# Designing a minibinder for an LprI-like domain

An isoleucine on a greasy helix face was the most distinctive residue of this site, with side chains from all over the starting binder converging on it. The target was the lysozyme inhibitor LprI-like N-terminal domain-containing protein from Xenorhabdus szentirmaii, and the binder had 63 residues and three helices. All structures and binding effects here were computed, not measured in a lab.

Target: MGFQEACALISIIVIKFIYVPQKKLSESDMILNNEYKELISNINCEYKGDEKLRKEYIHKLKLAQRAWISFRDKNCDVKAFQIESQSQTYETLINDCKNKMTLARIEEIKELK

Starting binder: PPTSFEELTPSQQRAHIAAGRIGFPDLTDDEAEAIVRLYMRSIAGEEPTEDDAEALRILRRYQ

Computed backbone of the complex, before any changes:
């Protein structure tokens, strides 16, 4: 096995373990943020005639979203607990867990529109 | 902190294999273990050994 071939093959692992899960989470986070902003915009438009109800809805939504983010982070910490927190494998498990939860939350936010 | 697959507890080994299947979802647990073993050797700054023959064969599928 040549050194150049081994390096090329091992780089495939880095791409699939590190880069791909990081990119998937970055993309799902961006989509969630955009869907959330759109929901806020829809509420502002649909409730422009009732400022009290509009503010109450947005307030409850913001509290729910912050609680969900905290839950996502803690839940994924639990799922990756058995891995050393400084290892690349830990990051893989964390990113995959957060991505899957974020994809599910995107669908929940879309249903509120 | 563990630097090789053998230094991991059984629970840690299973978690590393699960991470391997996240990166390579079409692999069996045994195939993912081979990939993880090679990866751990690589991050430890070590070159592949004869024990990594299976992992290297698997990786050639993705070239």

That isoleucine was target I13, flanked by L9, I10, I12, K16 and F17. The site also included the target's Q82 to E84 loop and the helix carrying Q88, T89, T92 and L93. Each trial mutated the parent sequence, meaning the best design so far, and was compared with it. Mutated positions always belong to the binder.

## The N-terminus and helix 2

As a result of P to S at position 1 and D to E at position 51, trial 1 gained predicted affinity. The terminal proline had no steady contact, whereas serine, a small hydrogen-bond donor, reached target E84. Position 51, in helix 3, made no steady contact either way, and binder M40 and I43 picked up packing on target Q88. The new bond was a plausible cause, though neither mutation was tested alone. Both entered the parent sequence.

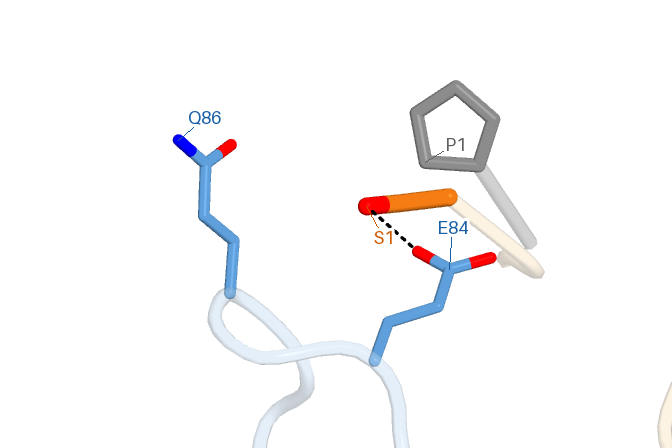
P to S at position 1 near target E84 and Q86, with the old side chain gray, the new one orange and target residues blue. Each close-up shows one of several predicted models, with close polar atoms joined by dashes; the discussion ignores those that don't recur across predictions.

For predicted binding, Y to N at position 39 with I to Q at position 43 was beneficial in trial 2. In helix 2, tyrosine had packed on target I13, F17 and Q88. Asparagine gave up F17, kept I13 and hydrogen-bonded to Q88, while glutamine 43 packed on Q88 as isoleucine had. Binder V36 and M40 lost their packing, so polar partners may have suited the amide of target Q88 better than extra hydrophobic bulk. Both mutations were kept.

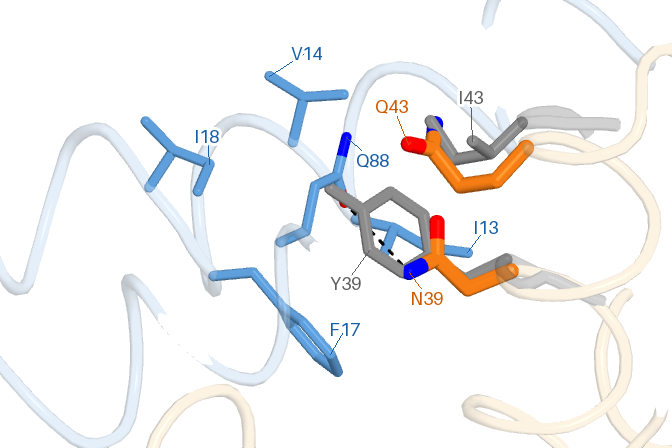
Y to N at position 39 and I to Q at position 43, with target I13, V14, F17, I18 and Q88.

## Around target I13

Trial 3, I to D at position 35 with L to Y at position 59, was predicted to bind far more loosely than the parent sequence. Binder I35 in helix 2 had rested on target I13 and F17, and L59 in helix 3 on target L9, I12 and I13. The variant could not be placed reliably. Burying a carboxylate is costly, and tyrosine may have crowded the leucine's slot, so either could have been responsible.

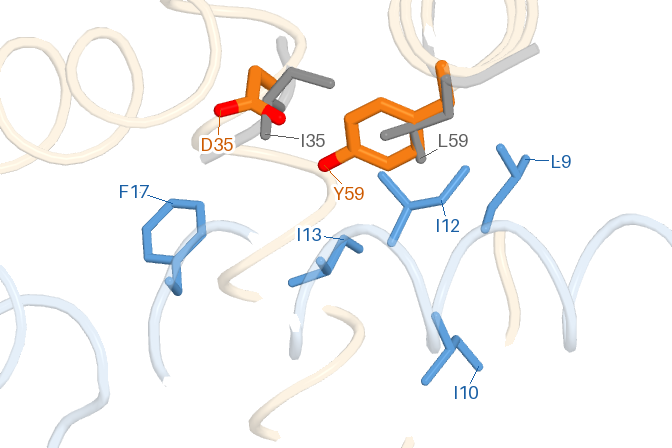
I to D at position 35 and L to Y at position 59, with target L9, I10, I12, I13 and F17.

Trial 4 tried A to E at position 15 and G to M at position 20, which improved modelled binding. In helix 1, glutamate kept alanine's packing on target I83. Glycine had only grazed target F17, but methionine lay against both I13 and F17. Binder A19 traded target T89 and T92 for F17, which binder F24 left. Filling a hydrophobic gap seemed the likelier explanation, and replacing glycine can also steady a helix. The pair was carried forward.

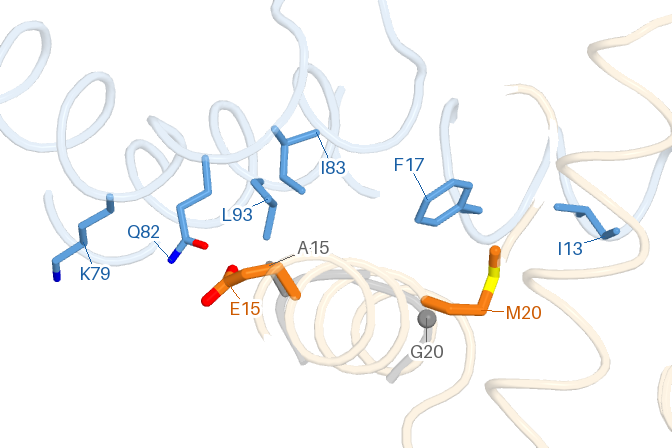
A to E at position 15 and G to M at position 20, with target I13, F17, K79, Q82, I83 and L93.

## Helix 1 and the interface edges

In trial 5, P to I at position 2 with H to F at position 16 left predicted binding about unchanged, so the parent sequence stayed. Position 2 only brushed target E84 with either residue. Histidine 16 had packed on and hydrogen-bonded to target T89. Phenylalanine lost the bond but added packing on target I83, perhaps an even trade.

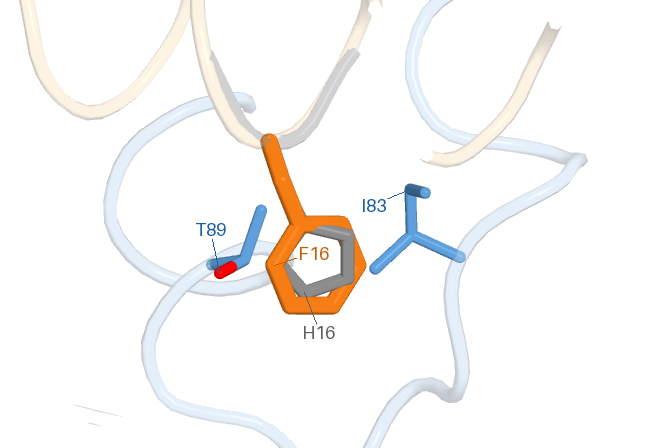
H to F at position 16, with target I83 and T89.

Computed binding strength for trial 6, H to E at position 16 with L to W at position 56, seemed level with the parent sequence. Glutamate kept the bond to target T89 and reached I83. In helix 3, tryptophan extended leucine's contacts with target M1 and L9 to A6 and I10. However, binder Q12, M20 and S42 lost packing, which may have cancelled the additions. Neither mutation was adopted.

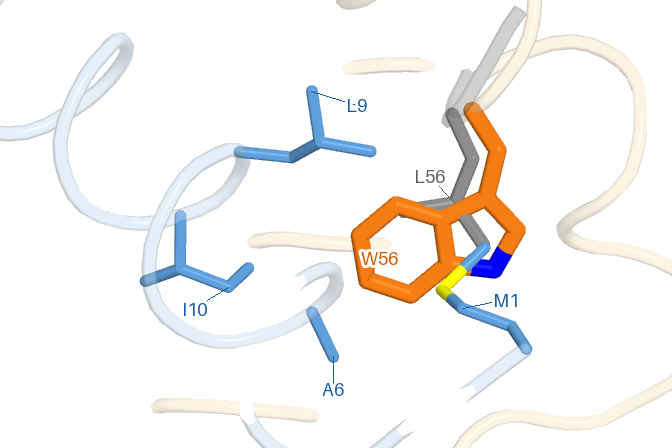
L to W at position 56, with target M1, A6, L9 and I10.

## The hydrophobic face and its neighbors

As a result of S to H at position 1 and I to W at position 35, trial 7 lost a great deal of predicted affinity. Histidine kept the bond to target E84 and packed against it. Tryptophan touched target L9 as well as I13, but binder L59 came off target I12, and binder Y62 left both I12 and K16. My inference was that the large ring pushed helix 3 away.

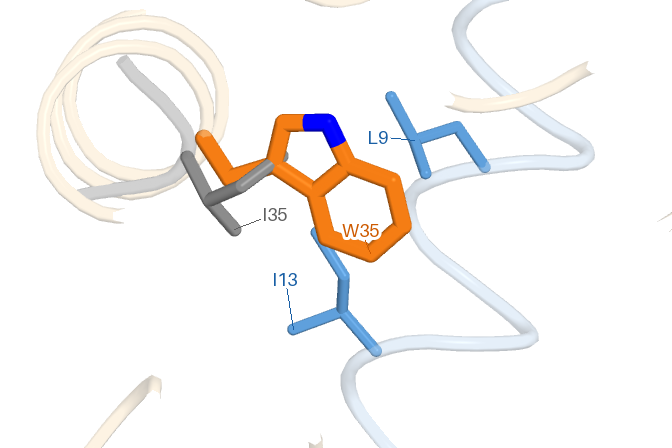
I to W at position 35, with target L9 and I13.

For modelled binding, Q to I at position 12 with A to V at position 19 was neutral in trial 8, and neither was kept. Isoleucine lost glutamine's hydrogen bond to the target Q82 backbone and only skimmed Q82 and I83. Valine added target T89 and T92 to alanine's F17 and L93. Binder S11 also lost its bond to Q82, and M20 left I13, so the extra packing may just have offset the losses.

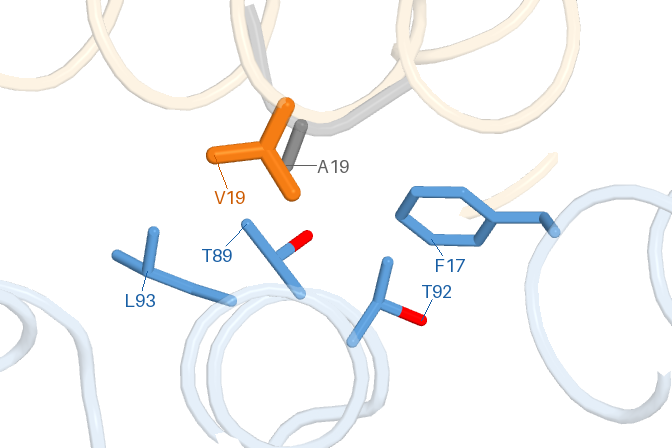
A to V at position 19, with target F17, T89, T92 and L93.

Trial 9, S to A at position 1 with F to M at position 24, came out looser than the parent sequence in the prediction. Alanine lacked the hydroxyl that had bonded to target E84. From the loop after helix 1, phenylalanine had covered target I12, I13 and K16, whereas methionine reached only K16. Binder Y62 and S42 lost contacts too. Both the missing bond and the missing ring could have mattered.

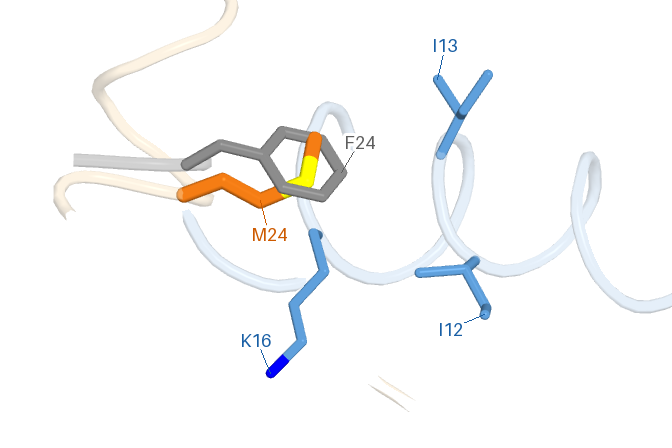
F to M at position 24, with target I12, I13 and K16.

Trial 10 paired H to Y at position 16 with R to Q at position 60, which left computed binding about where it was. Like phenylalanine, tyrosine packed on target I83 and T89 without the hydrogen bond. Glutamine 60 kept arginine's packing on target L9 but lost the salt bridge to E5. That bridge apparently contributed little, unless tyrosine compensated. The parent sequence stood.

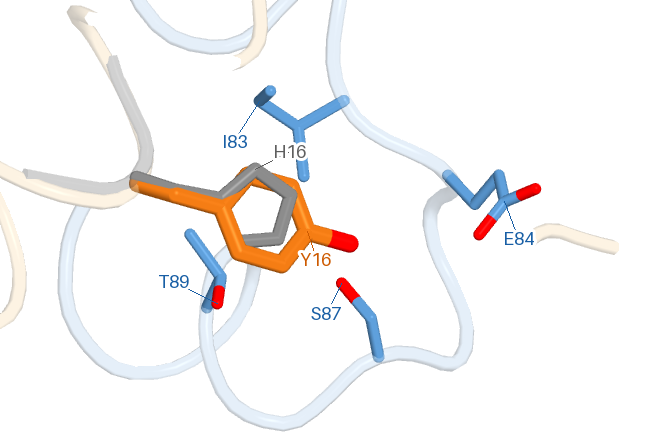
H to Y at position 16, with target I83, E84, S87 and T89.

In trial 11, F to W at position 24 with N to D at position 39 greatly weakened predicted binding. Tryptophan touched the same target residues as phenylalanine, though binder Y62 lost target K16. Aspartate stayed on target I13 without bonding to Q88, which bonded to binder Q43 instead. These modest shifts did not explain so large a drop, but a charge beside I13 and an oversized ring were both suspects.

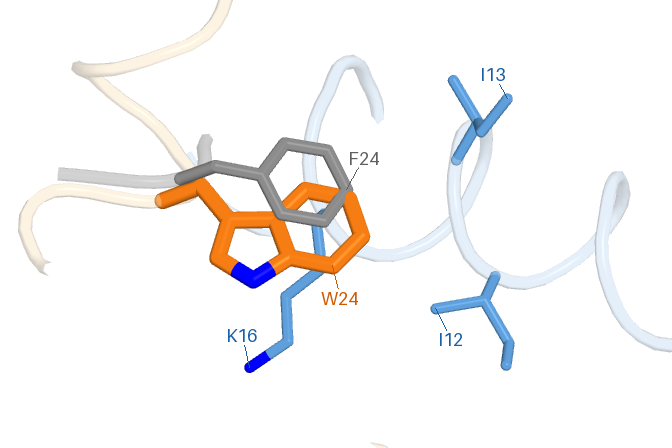
F to W at position 24, with target I12, I13 and K16.

Modelled binding strength for trial 12, Q to M at position 43 with Y to R at position 62, seemed lower than for the parent sequence. Methionine packed on target Q88 as glutamine had. Tyrosine, near the end of helix 3, had lain on target I12 and K16, while arginine hardly reached I12. Losing that cover and bringing a positive charge near lysine seemed the likelier cause.

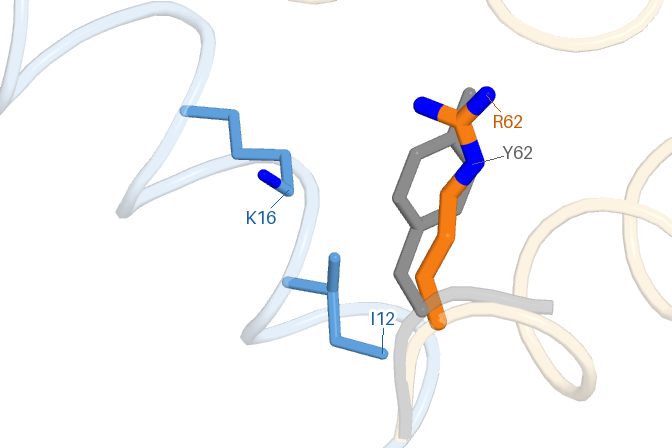
Y to R at position 62, with target I12 and K16.

## The Q82 loop

With S to L at position 11 and Q to V at position 12, trial 13 neither gained nor lost appreciable predicted affinity. Leucine replaced serine's bond to target Q82 with packing. Valine lost the backbone bond and only grazed Q82 and I83, while binder H16 gained contact with I83. As in trial 8, these hydrogen bonds looked replaceable. Neither mutation was retained.

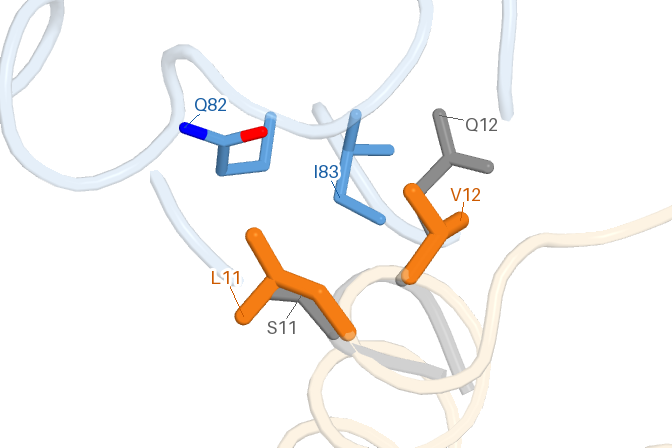
S to L at position 11 and Q to V at position 12, with target Q82 and I83.

## The I12 to F17 patch

For computed binding, M to L at position 20 with L to K at position 59 was severely detrimental in trial 14. Methionine had packed on target I13 and F17, and leucine 59 on L9, I12 and I13, but the variant had no dependable binding mode. I suspected the charged lysine among hydrophobic residues more than the conservative swap at position 20.

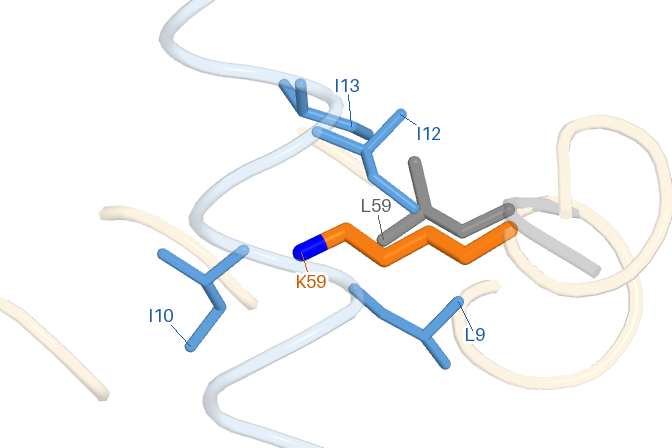
L to K at position 59, with target L9, I10, I12 and I13.

Trial 15, F to Q at position 24 with L to K at position 38, was predicted to be far looser than the parent sequence. Glutamine moved from phenylalanine's site to target F17. Leucine 38, in helix 2, had packed on target I10 and I13, whereas lysine only brushed target S11. The binder shifted, and its M20 and I35 also left I13, suggesting that polar side chains could not hold this greasy surface.

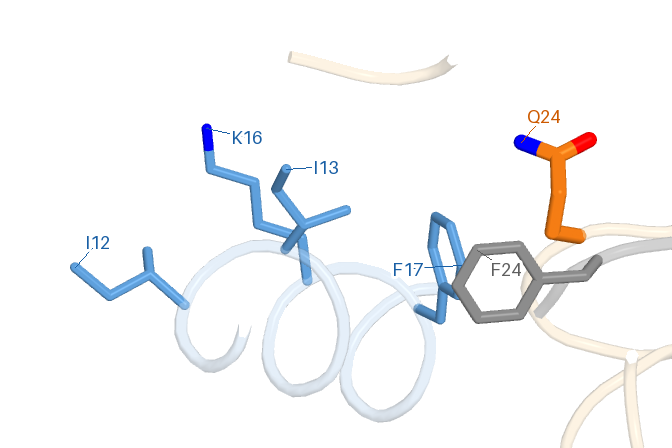
F to Q at position 24, with target I12, I13, K16 and F17.

Trial 16 combined M to P at position 20 with F to V at position 24, which sharply worsened modelled binding. Both original residues had packed on target I13, and no reliable arrangement emerged without them. Proline may have disrupted helix 1, and valine was probably too short to replace the ring.

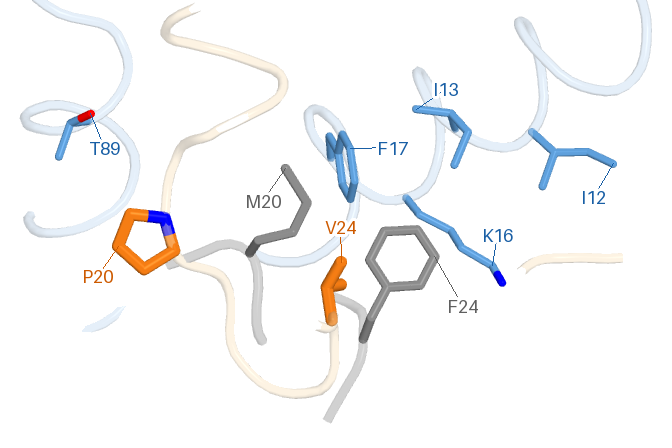
M to P at position 20 and F to V at position 24, with target I12, I13, K16, F17 and T89.

## What this target wants

The best design came from trial 4 and also carried the mutations of trials 1 and 2. It had a confidently modelled interface and was predicted to bind far better than the start.

Final binder: SPTSFEELTPSQQREHIAAMRIGFPDLTDDEAEAIVRLNMRSQAGEEPTEEDAEALRILRRYQ

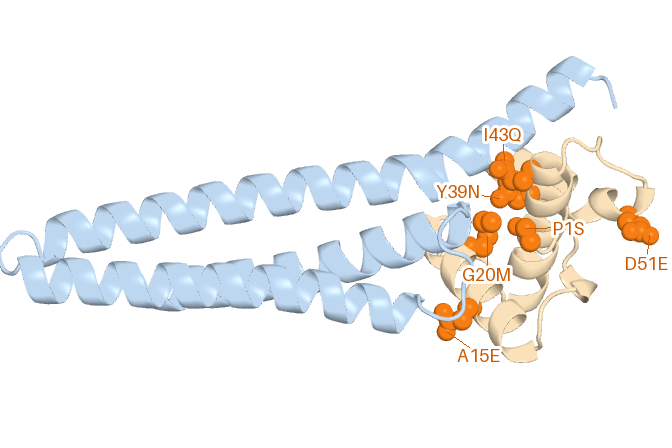
The final complex, with the target pale blue, the binder pale orange and side chains that differ from the start as orange spheres.

The predictions favored well-fitted hydrophobic side chains around target I13: binder M20, F24, I35, L38 and L59, with Y62 covering target I12 and K16. Nearer the edge, they favored polar partners, with binder N39 and Q43 at target Q88 and S1 at target E84. Binder positions 2, 11, 12, 16, 19, 56 and 60 tolerated the substitutions tried.

Because mutations came in pairs, individual assignments remained inferences. Still, the predictions argued against charges at positions 35, 38, 39, 59 and 62, larger rings at 24, 35 and 59, proline at 20, and smaller or polar replacements for F24.